Client: Which surface of the target, a DUF1059 domain-containing protein, does this minibinder cover? Here are the sequences.

Target: MKYVVVNIGCIECGVSSDIVGCFETKEEAESTSQKLNENKDARWRNGGQNSYETFELKNEINPEYKAFL

Starting binder: SLSGLSEEERFARIKSLVEEQKKRIKKFRELMKSSESKEEVRKVYRESRKRFIEGLVDNGATIDEIKLALEYIRELQ

Predicted structure:
């Protein structure tokens, strides 16, 4: 899996940071983070002070060595 | 060995990022006490946290290592 969505919690607002999920494609990950961000402002006590962000993972074998697998 | 040397260096860099972020969080908590606009402090804090996670990823952190890093700083949120 190459992408992770993280809930970036806010300081002193009761929302801690955690991992939402992992995804194979950027489209899936960004669609997930976008939907979560769109849905948070109506239901969060602090007005949606957290943020869902997508990050591309870099912890892979050096690409030069992948060719030899 | 193709991967052995980077593993130890990678962990050391990740640990350093976590310790730096813990210090940064303490400063944000102090700023929250004195800030005229807590909303602005929270916005800057979110950028700081985003950059922290970017730093972990750029240094090759795995999902498990990101999770562990977030757990290490959770108490300061």

Consultant: It covers hydrophobic strand residues, including V6, I8, I19 and F55, and the neighboring loop carrying C10, I11 and E12. The binder's first helix meets that loop, its second crosses the strands, and its third lies along S16, S17, I19 and C22. All structures and binding effects here are computed and would need testing in the laboratory.

Client: Each step modifies the baseline, the best design so far. What does L2->S + V57->K do to the starting binder?

Consultant: L2, in a loop, has no stable target contact, while V57 in helix 2 rests against the target's L57 and K58. Predicted affinity decreases sharply, and no reliable bound arrangement emerges. A lysine beside the target's K58 may be repelled, though the mutations are not separated.

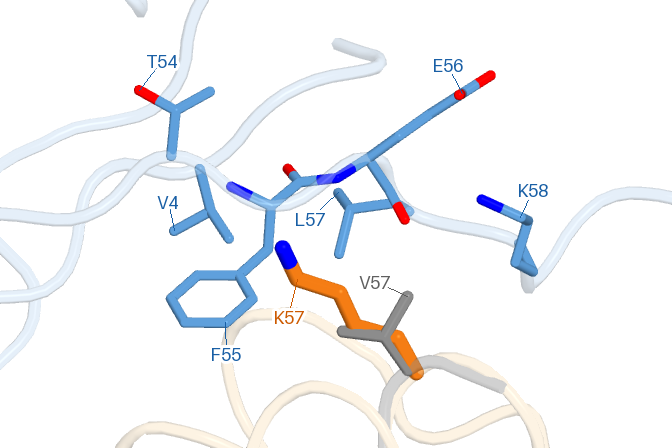
Binder V57->K overlaid on the earlier pose near target F55, L57 and K58, with the old side chain gray, the new one orange and target residues blue. Throughout, dashed lines are the polar contacts of just the one model drawn; a bond that most other predictions lack is treated as absent in the text.

Client: What about K15->A + R42->T?

Consultant: K15 in helix 1 makes no lasting target contact, and R42 in helix 2 hydrogen-bonds to the backbone of the target's I11 and E12. The pair is predicted to be advantageous and becomes the baseline. T42 hydrogen-bonds to E12, while A15 stays off the interface. A short polar residue may suit this loop, but alanine could also help by stabilizing its helix.

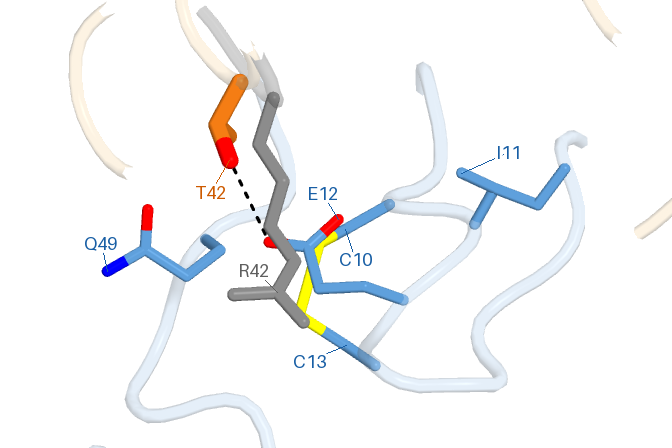
Binder R42->T beside target C10, I11 and E12.

Client: And K50->G?

Consultant: K50 in helix 2 lies against the target's I8, E53 and F55, forming a salt bridge with E53. The mutation is predicted to be severely damaging, leaving the binder's placement uncertain. Glycine removes both the charge and the hydrocarbon stem, and probably loosens the helix.

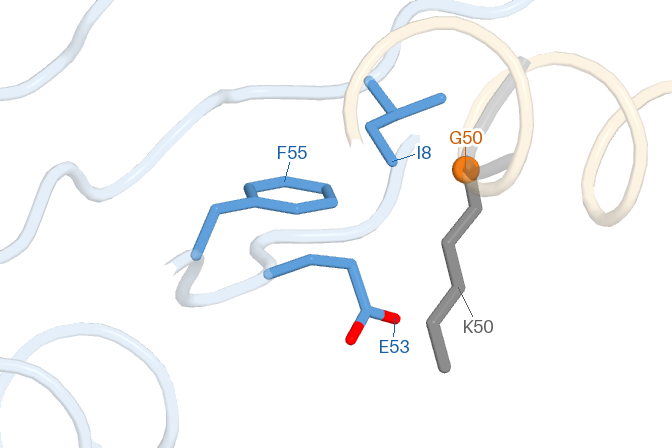
Binder K50->G overlaid on the earlier pose near target I8, E53 and F55.

Client: How does K50->V + L70->T fare?

Consultant: Besides that same lysine, this replaces L70 in helix 3, which touches the target's S17. Predicted affinity falls steeply, with no dependable model of the complex. Both replacements are shorter, beta-branched and less suited to helices, so either could contribute.

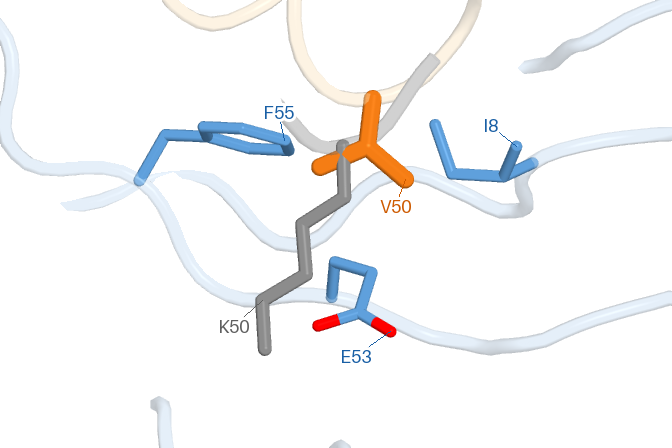
Binder K50->V near target I8, E53 and F55.

Client: What happens with M32->G + G60->S?

Consultant: M32 in helix 1 leans on the target's E12, and the backbone of loop residue G60 hydrogen-bonds to its N59. Predicted affinity decreases. S60 touches and hydrogen-bonds to N59, but G32 loses contact, and binder R46 loses its hydrogen bond to the target's Q49. Lost packing or a more flexible helix may be responsible.

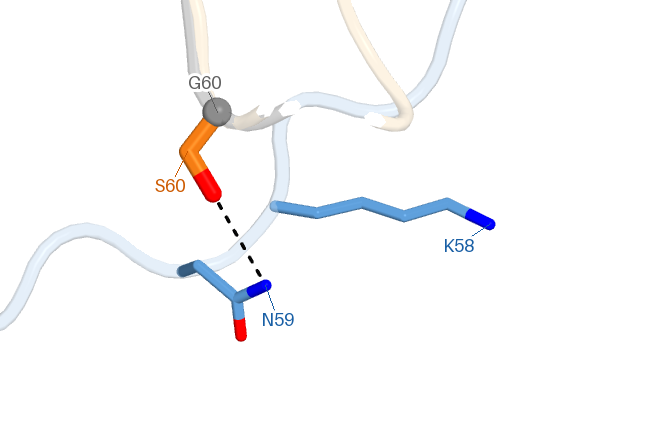
Binder G60->S near target K58 and N59, with the old binder overlaid on the new pose.

Client: And K50->R + D58->L?

Consultant: K50 sits against the target's I8, E53 and F55, while D58 in helix 2 grazes its K58. This is predicted to be highly damaging, and no convincing complex forms. Retaining positive charge is not enough here: arginine may fit poorly, or losing the acid near K58 may hurt.

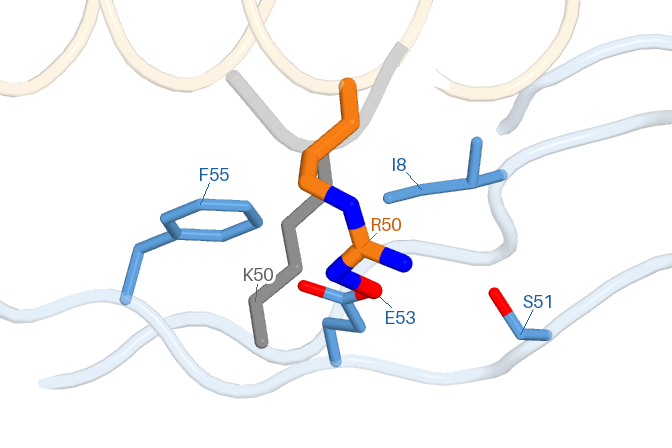
Binder K50->R near target I8, E53 and F55.

Client: What does T62->S do?

Consultant: T62, in the loop before helix 3, only brushes the target's N59. Predicted affinity decreases, and S62 has no steady contact. So faint an interaction hardly explains the result; threonine may help shape the binder's turn.

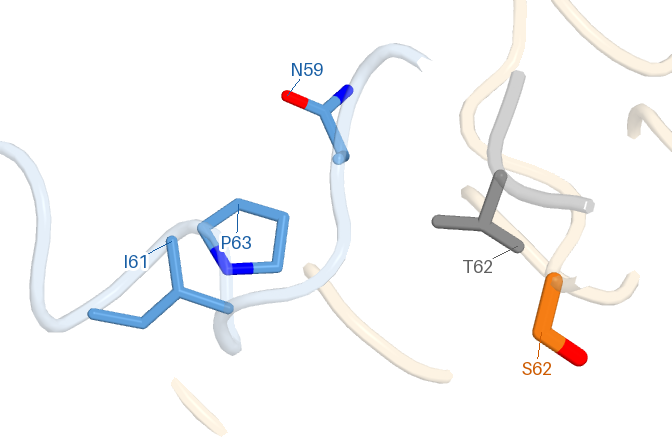
Binder T62->S near target N59, I61 and P63.

Client: How about F28->I + R49->G?

Consultant: F28 in helix 1 has no persistent target contact. R49 in helix 2 lies on the target's I8 and hydrogen-bonds to S17. Predicted affinity increases, making this the baseline. I28 grazes I11, and G49 grazes I8. Binder R29 gains a salt bridge to E12, and Y45 settles against G9 and C10, although K50 loses E53 and R46 loses its bond to Q49. Removing bulk may let the binder reseat on the loop, but neither mutation can be credited alone.

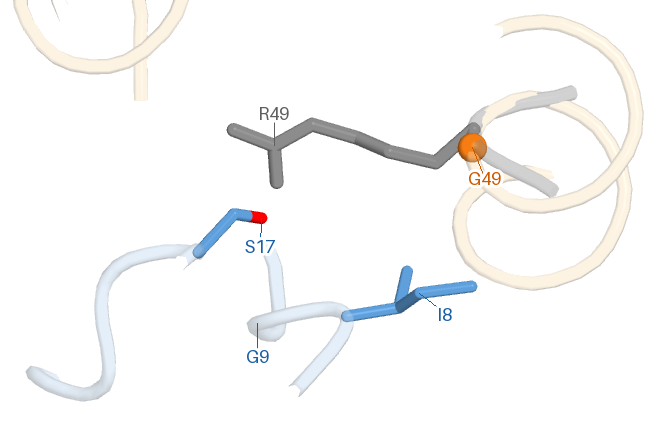
Binder R49->G near target I8, G9 and S17.

Client: What about R29->A + I63->V?

Consultant: R29 in helix 1 touches the target's I11 and pairs with E12, and I63 in helix 3 meets its V4 and C22. The pair is predicted to be tolerated, with no clear gain, so the baseline stays. A29 only skims I11, and V63 contacts C22 and L57. Regained hydrogen bonds, from binder T42 to E12 and R46 to Q49, may offset the lost salt bridge.

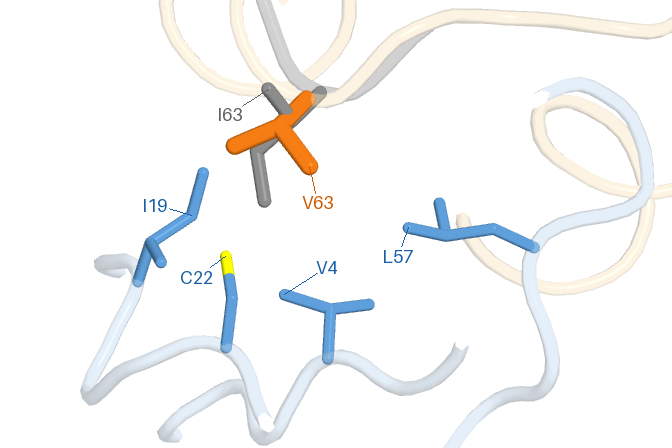
Binder I63->V near target V4, C22 and L57.

Client: And V57->G + R74->K?

Consultant: V57 now lightly touches the target from F55 to K58. R74 in helix 3 rests on its S16 and hydrogen-bonds to the S17 backbone. Predicted affinity decreases. G57 skims only E56 and K58, while K74 keeps S16 but lacks the hydrogen bond. Either loss could matter, as could glycine's flexibility.

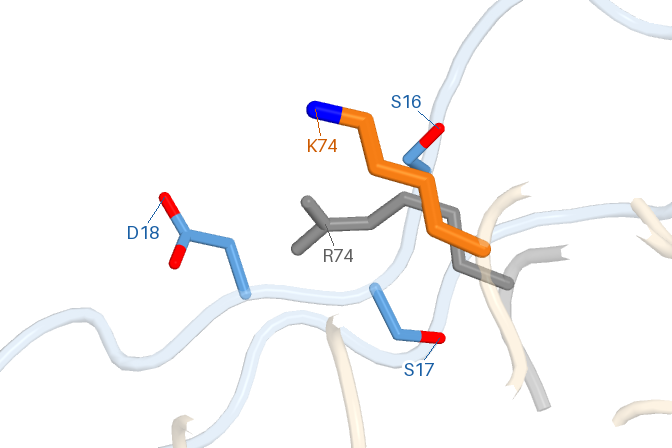
Binder R74->K near target S16, S17 and D18.

Client: What do V57->R + R74->E do at those positions?

Consultant: From the same contacts, around the target's F55 to K58 and at S16 and S17, predicted affinity drops a long way. R57 lies against E56, and E74 keeps both the S16 contact and the backbone bond, so contacts explain little. Repulsion is plausible, between R57 and the target's K58 or between E74 and its D18.

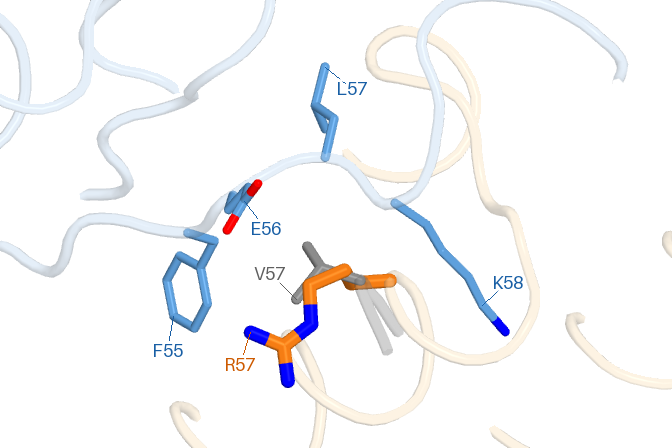
Binder V57->R near target E56, L57 and K58.

Client: What does K50->P give?

Consultant: In this baseline, K50 rests on the target's F55. Proline is predicted to be very damaging, with no trustworthy placement of the binder. Lacking a backbone amide hydrogen, it probably disrupts the helix that crosses the interface.

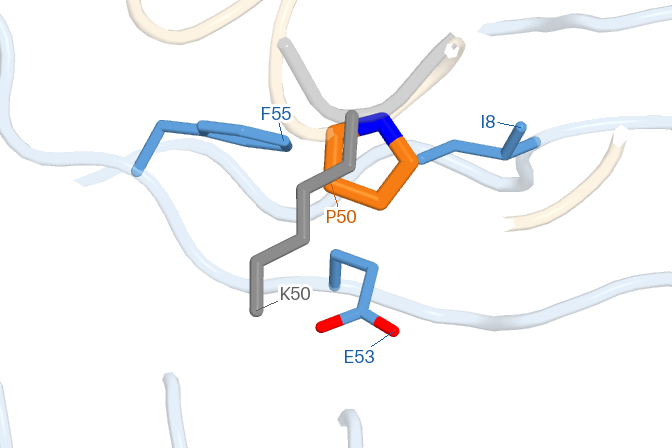
Binder K50->P overlaid on the earlier pose near target I8, E53 and F55.

Client: And D58->E + R74->Y?

Consultant: D58 brushes the target's K58, and R74 holds S16 and the S17 backbone. The combination is predicted to be damaging. E58 still only brushes K58, while Y74 lies against S17 without a hydrogen bond. Arginine's reach and charge may suit this polar edge better, though its effect is not isolated.

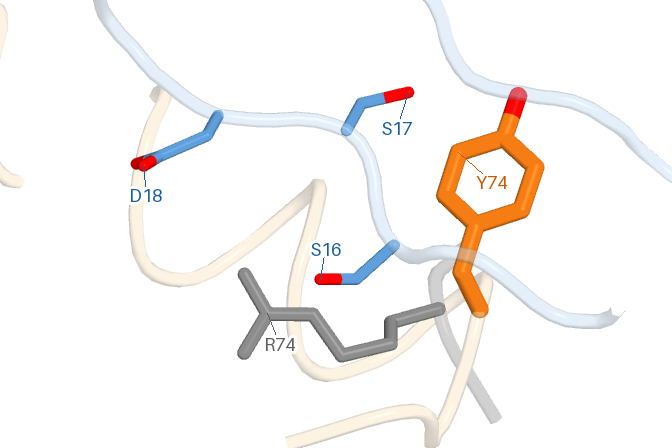
Binder R74->Y near target S16, S17 and D18.

Client: How does G49->M fare?

Consultant: G49 makes only glancing contact with the target's I8. Predicted affinity increases, and the mutation joins the baseline. M49 nestles against I8, while binder I28 meets I11 more firmly and R46 shifts from the target's N50 toward S51 and the like-charged K40. Methionine probably covers the hydrophobic I8 without arginine's charge, and supports a helix better than glycine.

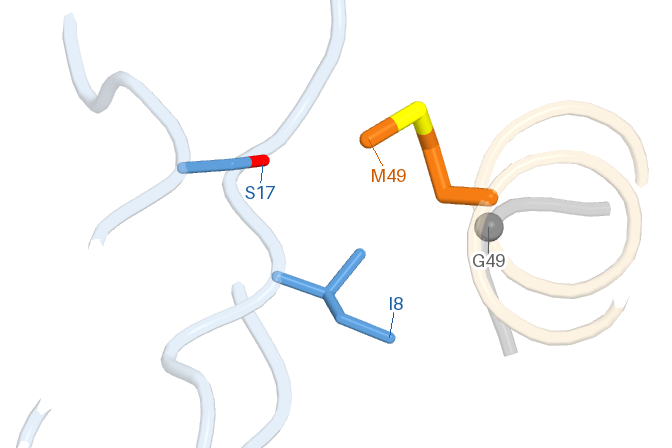
Binder G49->M near target I8 and S17.

Client: What about G4->N?

Consultant: G4 is in the binder's opening loop, with no stable target contact. Predicted affinity is essentially unchanged, so the baseline stands. N4 makes no stable contact either, which probably explains the indifference.

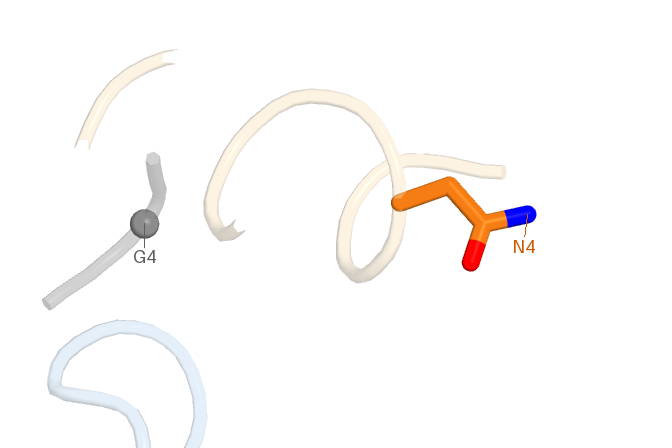
Binder G4->N, with the old binder overlaid on the new pose and no target residue close enough to draw.

Client: And G4->N + Y45->D?

Consultant: G4 is away from the interface, while Y45 in helix 2 covers the target's C10 and I11. Predicted affinity decreases. D45 still touches both and adds hydrogen bonds to the I11 and E12 backbone, but binder I28 and R29 lose I11 as I25 reaches it. Since G4->N alone is neutral, aspartate is the likely cause, perhaps because a small charged group poorly replaces a ring on this hydrophobic surface.

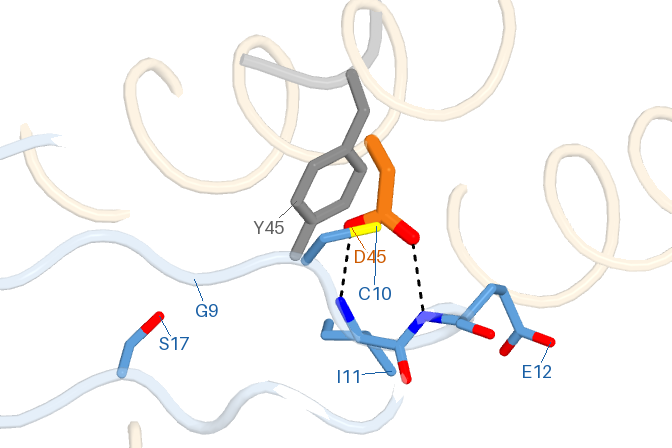
Binder Y45->D near target C10, I11 and E12.

Client: What does R29->N do?

Consultant: R29 lies against the target's I11 and E12, with a salt bridge to the latter. The mutation is predicted to be damaging. N29 just grazes I11, and binder Y45 loses C10. The missing bridge cannot be the whole story, since alanine is tolerated alongside I63->V in an earlier baseline. Asparagine's weaker helix preference may contribute.

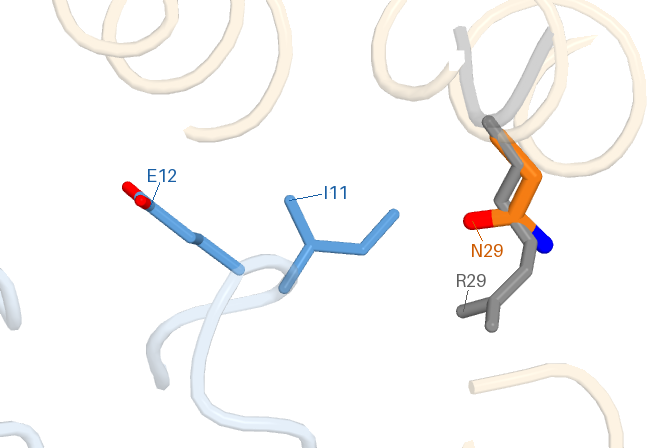
Binder R29->N near target I11 and E12.

Client: How about Y45->F + E54->Y?

Consultant: Y45 covers the target's C10 and I11, and E54 in helix 2 touches its F55. These are predicted to be tolerated, without displacing the baseline. F45 contacts G9, C10 and I11, and Y54 stays on F55, while binder K50 moves from F55 to E53. The ring at position 45 seems to matter more than its hydroxyl.

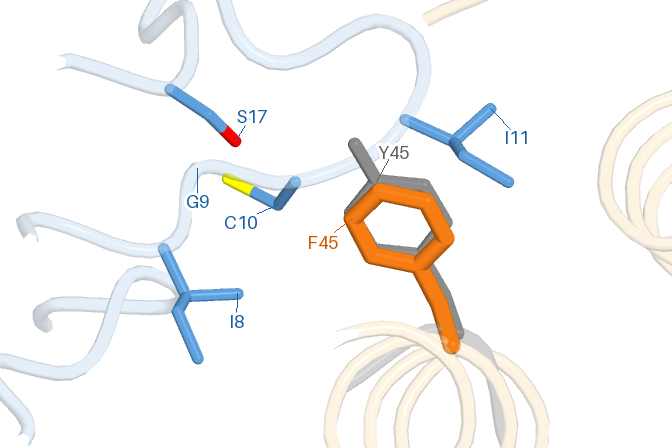
Binder Y45->F near target G9, C10 and I11.

Client: And I28->V + R46->V?

Consultant: I28 rests on the target's I11. R46 in helix 2 touches its S51 and hydrogen-bonds to the Q49 backbone, close to K40. Predicted affinity decreases. V28 keeps I11, while V46 contacts I8 instead of arginine's partners. Losing those polar contacts may outweigh any relief of repulsion from K40, though the smaller residue 28 could share the blame.

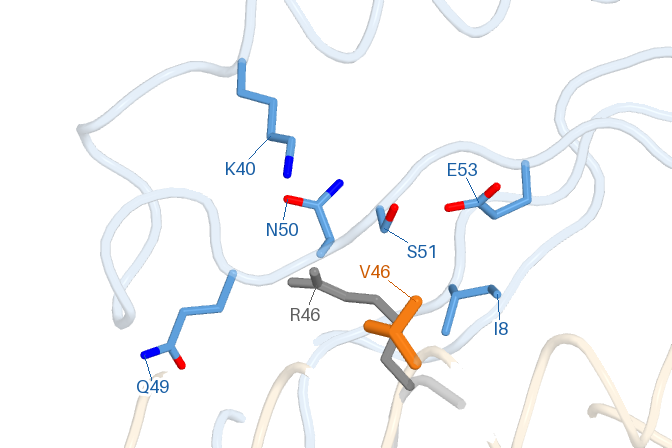
Binder R46->V near target I8, K40, Q49 and S51.

Client: Which design is best overall?

Consultant: The one carrying K15->A + F28->I + R42->T + R49->M, with position 49 reached by way of glycine. Its modelled interface is confident, and its predicted affinity is far above that of the starting binder.

Final binder: SLSGLSEEERFARIASLVEEQKKRIKKIRELMKSSESKEEVTKVYRESMKRFIEGLVDNGATIDEIKLALEYIRELQ

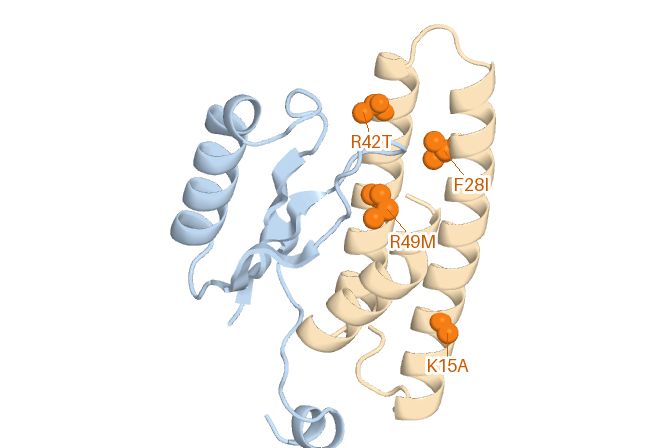
The final complex, with the target pale blue, the binder pale orange and side chains that differ from the start as orange spheres.

Client: So what does this target want from a binder?

Consultant: The predictions favor hydrophobic cover for its strands and the I11 loop. On the binder, that means methionine at 49 against I8, an aromatic ring at 45 over C10 and I11, and an aliphatic residue at 28 beside I11. Binder I53 covers V6, I8 and F55, and I66 covers I19, though neither is varied. Position 63 appears to accept isoleucine or valine against C22 and L57.

Around that core, they favor keeping lysine at 50, where every variant tried loses heavily, along with R29 near the target's E12, R46 near Q49, R74 near S16, and T62 in the binder's turn. The evidence for R46 and R74 comes only from paired mutations.

They disfavor proline or glycine at 50, aspartate at 45, asparagine at 29 and, less certainly, positive charge at 57 beside the target's K58. An added hydrogen bond does not by itself raise predicted affinity.